# Minibinder design against a Sphingobacteriaceae plasmid stabilization protein

Target sequence: MEFEIIWTKKALTTFNDRIEYLQIHFNEKEIFHFTQRVSKTLNTIKYNPLIFRKSQILNNVYNGLIIKQVSVIYRVKDDSNLIELLAFIDNRQKPNKRLS

Starting binder: QDYFLRRLRNADSDGLLPAFFAIAKLRGGDVDRIFDEIGRALSPEQIRELRRALDRNPELRDDPTYRALRAAVEKAEQ

In silico complex, binder last:
Amino acid sequence: MEFEIIWTKKALTTFNDRIEYLQIHFNEKEIFHFTQRVSKTLNTIKYNPLIFRKSQILNNVYNGLIIKQVSVIYRVKDDSNLIELLAFIDNRQKPNKRLS
Amino acid sequence: QDYFLRRLRNADSDGLLPAFFAIAKLRGGDVDRIFDEIGRALSPEQIRELRRALDRNPELRDDPTYRALRAAVEKAEQ
């Protein structure tokens, strides 16, 4: 069975926040490459929904890495063959992580 | 601009939405004109796939970018 991807309002809002943040530091071509990575990750999730790290807190929720700085959080709704995008998050703001 | 169109030609329906959302955010001021130009460049099959992606996302229907994209898709179908 093939899954379909749907966006929540929060996923769209946080996606826009990520684009806005990237605009501060990157040119349009680099942001275009980011959208390519988003598309690739969504395609990977669509055909292999369980490939990424599972949340230890929320049921059927996973963390899909797009680039070092950005992940997408999604829920797998197996009963309806849906993947619900919940949010795009900024990985650089995690406490207690010192970059090596 | 040409690299956005090149990407869109190879994307499935789930890859089209993030590209259009990003274009809207990056180009802000004339989203309707930009989507109209892109809509004329897409194949009929890509227009149908984009329509299906929009139909799957009714929660976004009040979003200005969603509305602009739907309007462009409907125009391209005519």

Every structure and binding outcome here is a computed prediction, and nothing has been measured.

## Binder helix 2 and the loop after helix 4

Round 1. Carrying P18W/F21V, the binder is predicted to bind far more weakly than its parent, the starting design. In the parent, P18 sits against target W7, F15 and V38, and F21 against target W7, L12 and F15. The variant has no reliable pose. Tryptophan may overfill one part of this hydrophobic patch while valine underfills another.

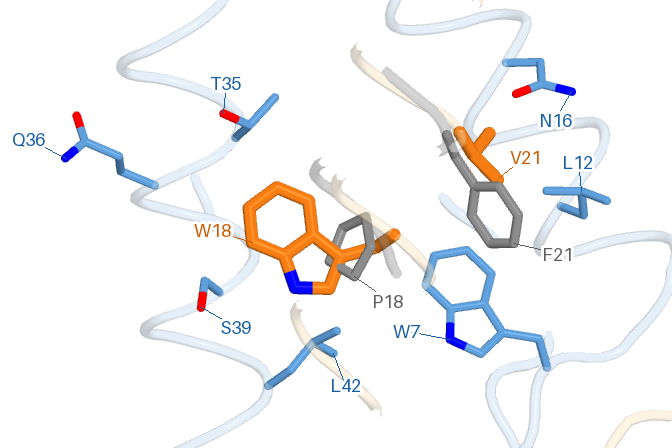
P18W/F21V near target W7, L12, T35 and L42, with old side chains in gray, new ones in orange and target residues in blue. The close-ups each come from a single predicted structure, whose polar contacts are dashed; the text goes by what most predictions agree on, which may be fewer bonds.

Round 2. Binding with D14W/A22K is predicted to worsen sharply, and the parent stays. Its D14 lies against target I5, close to the like charge of E4, and forms a salt bridge with K46. Its A22 rests on target F15 and I19. The models cannot place the variant with certainty. Losing the salt bridge could matter, as could forcing a long, charged lysine against nonpolar side chains.

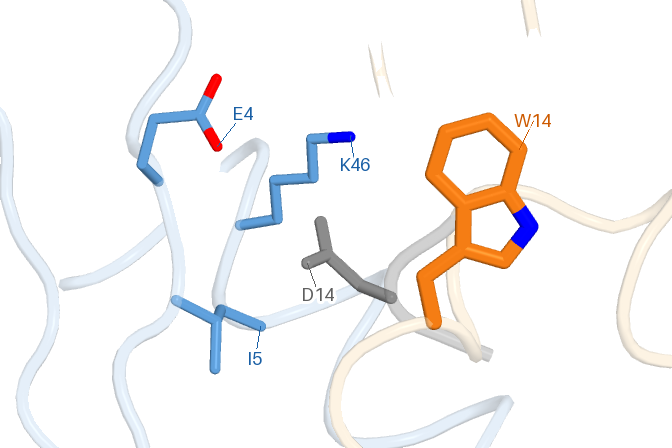
D14W beside target E4, I5 and K46.

Round 3. If L26N/N57Y is tested, it is expected to come out far behind the parent. Binder L26, in helix 2, touches target I19, Q23, E28 and I31, while loop residue N57 lies on target W7 and hydrogen-bonds to its backbone. No trustworthy pose emerges. Asparagine may be poorly accommodated beside the isoleucines, or tyrosine may be too large beside W7.

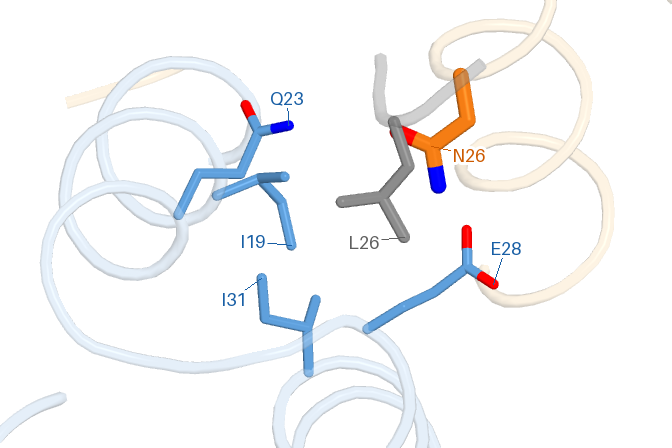
L26N laid onto the parent's pose, with target I19, Q23, E28 and I31.

Round 4. K25L/N57T appears in the models to impair binding severely and is dropped. Binder L25 keeps the lysine's contacts with target N16, I19 and E20, but offers no positive charge near E20. Binder T57 still touches target W7 without the backbone hydrogen bond. Both mutations give up polar chemistry, and their shares of the loss cannot be separated.

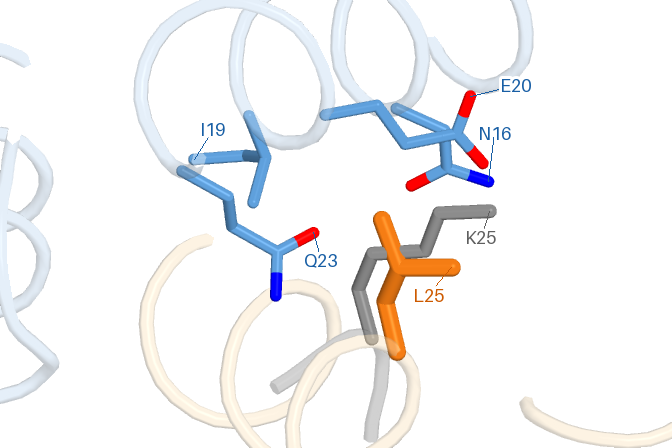
K25L among target N16, I19, E20 and Q23.

Round 5. Binding-wise, the K25S/L60Y variant is predicted to be much worse than the parent, and its placement is uncertain. Serine is probably too short to span target N16, I19 and E20 as K25 does. Tyrosine puts a broad ring where the binder's loop residue L60 fits against target K9 and L12. Either could be responsible.

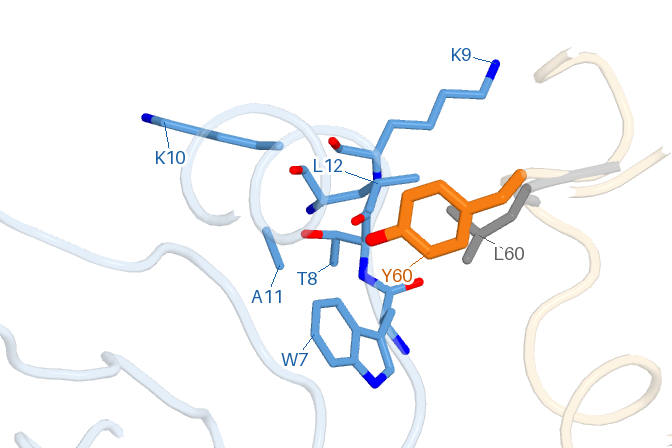
L60Y laid onto the parent's pose, near target W7, T8, K9 and L12.

Round 6. The A22Q/L60F variant is expected to lose much of the parent's affinity. The pose shifts, and binder Q22 meets target N16 instead of F15 and I19, although F60 still reaches target K9 and L12. Binder Y3 picks up target I31, but binder F4, G15 and P18 lose target F32, S39 and V38, respectively. Enlarging position 22 may push helix 2 out of place, though the ring at 60 could contribute. The parent is kept.

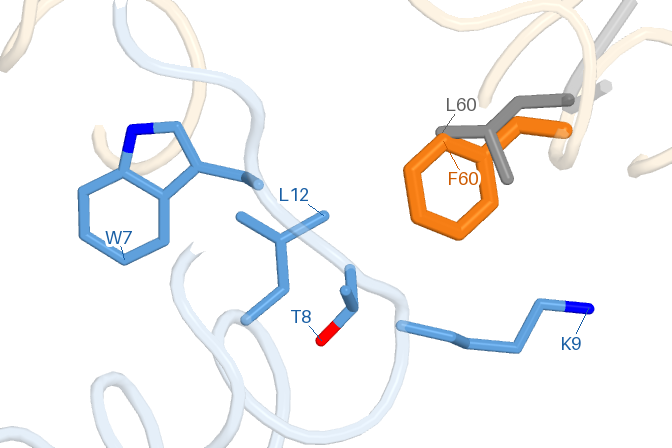
L60F near target W7, K9 and L12, with the old binder laid onto the new pose.

Round 7. Carrying F21W/N57L, the binder is predicted to bind about as well as the parent, which it does not replace. Binder W21 keeps target L12 and F15 and trades W7 for N16, to which it hydrogen-bonds. Binder L17 now reaches target W7, while D63 leaves target L12. L57 touches target W7 without the backbone hydrogen bond, so that bond seems dispensable, at least alongside W21.

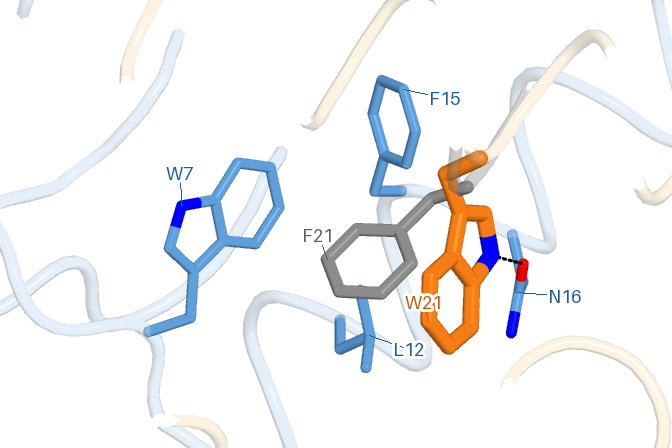
F21W with target W7, L12, F15 and N16.

Round 8. Binding with F21D/D63E is computed to worsen greatly, leaving no credible pose and the parent in place. D63E only lengthens an acidic loop residue that touches target L12. F21D is the likelier cause, since it replaces a ring with a small charged group among the nonpolar target residues W7, L12 and F15.

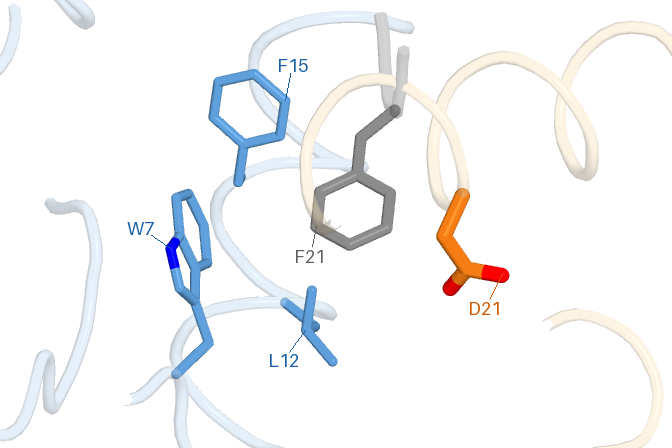
F21D facing target W7, L12 and F15.

Round 9. If R56E/N57H is tested, it is predicted to fall far behind the parent. R56, in binder helix 4, forms a salt bridge with E4 on a target strand, and glutamate would turn that attraction into repulsion. Histidine also alters the contact with target W7. With no dependable pose, the charge reversal is only a plausible explanation.

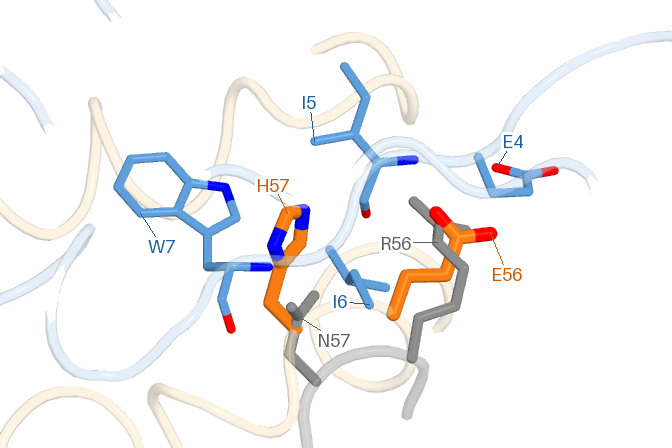
R56E/N57H laid onto the parent's pose, along target E4, I5, I6 and W7.

## The ends of binder helix 2 and the flanking helices

Round 10. F4L/D14Q appears to have no effect on predicted binding, so the starting design remains the parent. In helix 1, leucine takes over the phenylalanine's contact with target F32. Binder Q14 gives up target I5 and the K46 salt bridge, but removes the like charge near E4 and lies against N43 and K46. New hydrogen bonds, from binder R7 to target Q36 and from binder D12 to target S39 and N43, may compensate.

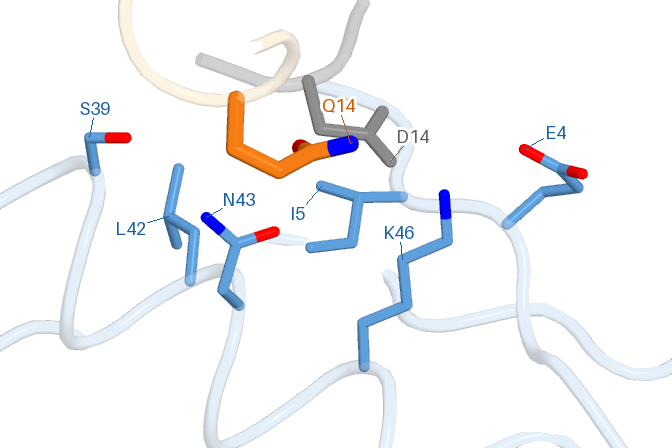
D14Q near target E4, I5, N43 and K46.

Round 11. Binding-wise, the L26A/D36S variant is predicted to be improved, and it becomes the parent. Binder A26 gives up the leucine's side-chain contacts with target I19, Q23, E28 and I31 and instead makes a backbone hydrogen bond to Q23. A smaller residue may let this end of helix 2 settle closer. Binder position 36, in helix 3, has no lasting target contact before or after, but an indirect contribution cannot be excluded.

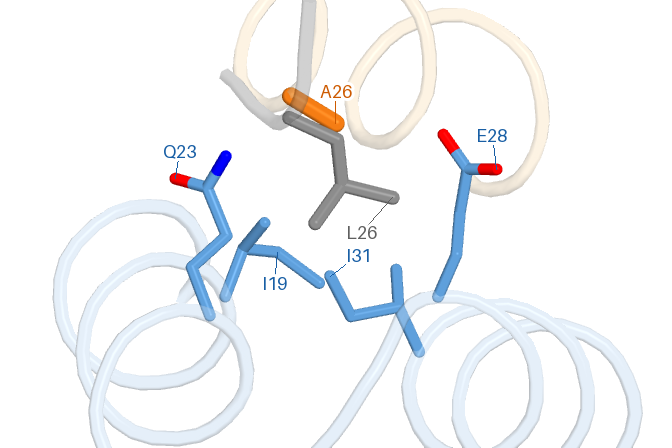
L26A with target I19, Q23, E28 and I31.

Round 12. The F4Y/G15A variant is expected to lose affinity relative to the new parent and is not kept. Binder Y4 extends its contacts from target F32 to E28 and I31 as well. Binder A15 only grazes target S39, to which the glycine's backbone was hydrogen-bonded. A methyl group may obstruct that close approach, though the tyrosine may also carry a cost.

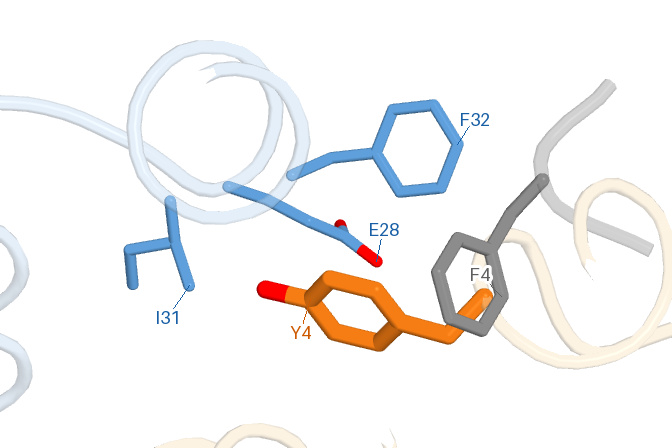
F4Y near target E28, I31 and F32, with the old binder laid onto the new pose.

Round 13. Carrying E37Y/G39E, the binder is predicted to bind better than the parent, and both mutations are carried forward. Neither helix 3 position makes a persistent target contact before or after. Elsewhere, binder R6 gains target F32 as F4 loses it, binder R7 gains target T35, and binder K25 forms a salt bridge with target E20. Replacing a helical glycine could steady the fold, but the contacts do not show how either mutation acts.

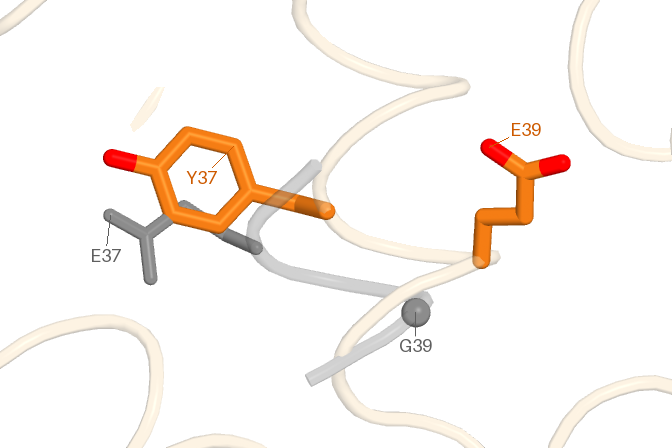
E37Y/G39E, with no target residue close enough to be drawn.

Round 14. Binding with P18T/D63I is predicted to hold, and the parent is retained. Binder T18 keeps target F15 and V38 but loses W7, while I63 touches target K9 as well as L12. Binder F4 moves from target E28 and I31 to F32, and Y3 leaves target K29. Binder D12 gains a salt bridge with target K46, and D14 reaches target I5. These exchanges seem to balance, suggesting that another small residue can serve at 18.

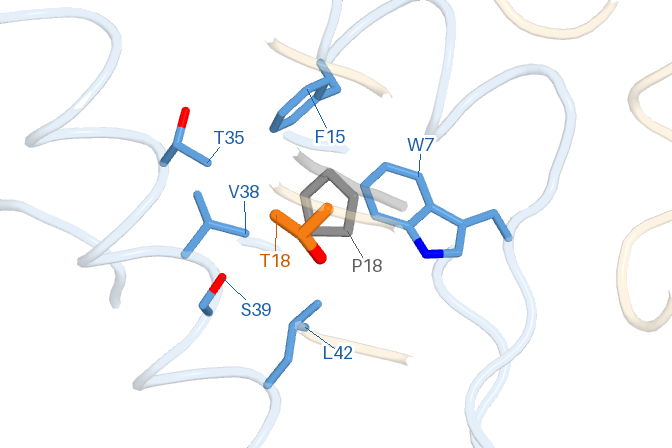
P18T near target W7, F15, V38 and L42.

## Binder helix 1 and the adjoining contacts

Round 15. If R7F/S13A is tested, it is expected to come out level with the parent, which stays. Binder F7 covers target F32, T35 and Q36, as the arginine does, and adds S39. At the start of helix 2, A13 loses the serine's marginal contact with target K46. Binder D14 gains target L42 and N43, F4 trades target E28 for F32, and R6 leaves F32.

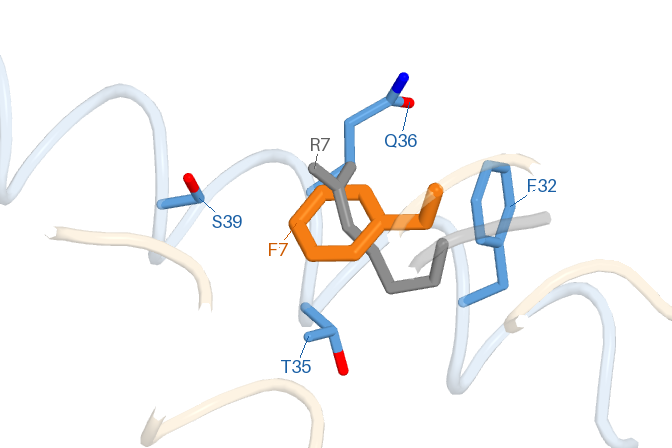
R7F against target F32, T35, Q36 and S39.

Round 16. R7F/D63I appears to leave predicted binding unchanged and is not adopted. Binder F7 again adds target S39, and I63 again adds target K9. Binder D14 gains target N43, while F4 and R6 lose target E28 and F32, respectively. Each mutation has now been neutral with two different partners, so extra hydrophobic surface at these edges seems to add little.

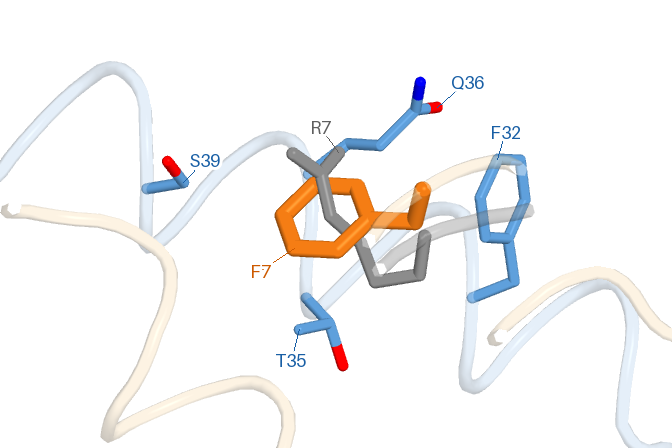
R7F beside target F32, T35, Q36 and S39.

Round 17. Binding-wise, the R7F/G15S variant is predicted to be severely impaired and is discarded. Binder S15 hydrogen-bonds to target S39, which the parent's glycine only brushes, and D14 gains a contact with target K46. However, F7 touches only target F32 and Q36, and binder F4, R6 and P18 lose target I31, F32 and V38, respectively. Since R7F is tolerated in other pairs, G15S is the likely cause, perhaps by wedging helix 2 away from the target.

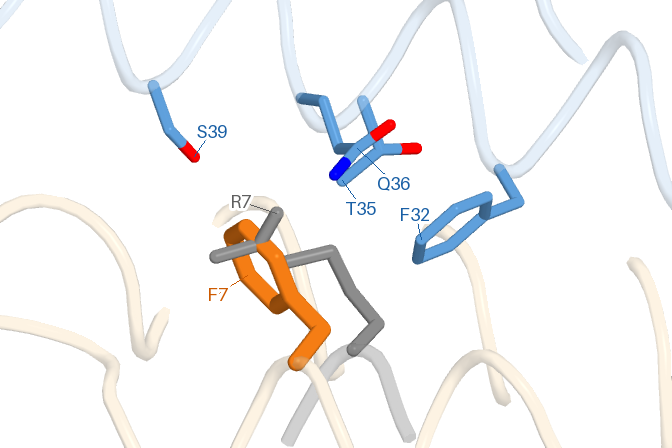
R7F shown with target F32, T35, Q36 and S39.

Round 18. The F4Y/R27L variant is expected to lose affinity, so the parent stands. Binder Y4 sits on target F32 instead of E28 and I31, while Y3 loses target K29 and F32 and R6 also leaves F32. At the end of helix 2, L27 forfeits the arginine's salt bridge with target E28 and makes no stable contact. Binder D14, G15 and L17 gain contacts with target K46, S39 and W7, respectively, but these apparently cannot offset the losses.

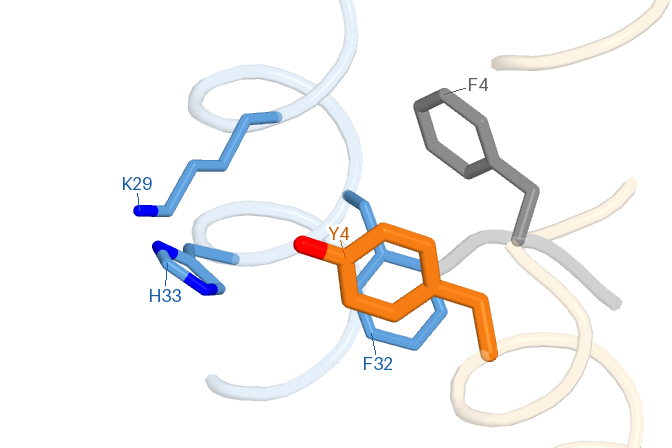
F4Y near target K29, F32 and H33, with the old binder laid onto the new pose.

## What the target wants from a binder

The best design is the round 13 variant, which carries L26A/D36S/E37Y/G39E. It is predicted to bind far better than the starting design, with a confidently modelled interface.

Final binder: QDYFLRRLRNADSDGLLPAFFAIAKARGGDVDRIFSYIERALSPEQIRELRRALDRNPELRDDPTYRALRAAVEKAEQ

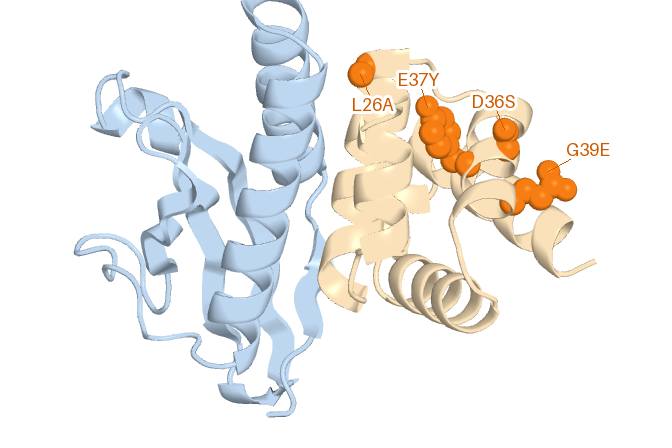
The final complex, with the target in pale blue, the binder in pale orange and side chains that differ from the start as orange spheres.

The predictions favor a binder whose helix 2 fits closely against target W7, L12, F15, I19 and V38. That means an aromatic at binder position 21, proline or threonine at 18, alanine at 22 and glycine at 15. Alanine is favored at 26, where the backbone bonds to target Q23. Most mutations come in pairs, so these individual preferences are inferences.

Around this core, the models favor complementary charges: binder K25 with target E20, R27 with target E28, and R56 with target E4. Binder D14 pairs with target K46, though glutamine seems acceptable there. Helix 1 covers target E28 through Q36 using Y3, F4, R6 and R7, with phenylalanine tolerated at 7. In the loop, leucine is preferred at 60 against target K9 and L12, while N57 bonds to the backbone of target W7 and position 63 is more permissive. The helix 3 residues S36, Y37 and E39 are worth keeping despite their lack of direct contact.

The predictions argue against any side chain at binder position 15, bulk at 18 or 22, a small or charged residue at 21, aromatics at 60, tyrosine at 4, and removing the positive charge at 25, 27 or 56. Added contacts alone are a poor guide, since both predicted gains come without any new side-chain contact at the mutated positions.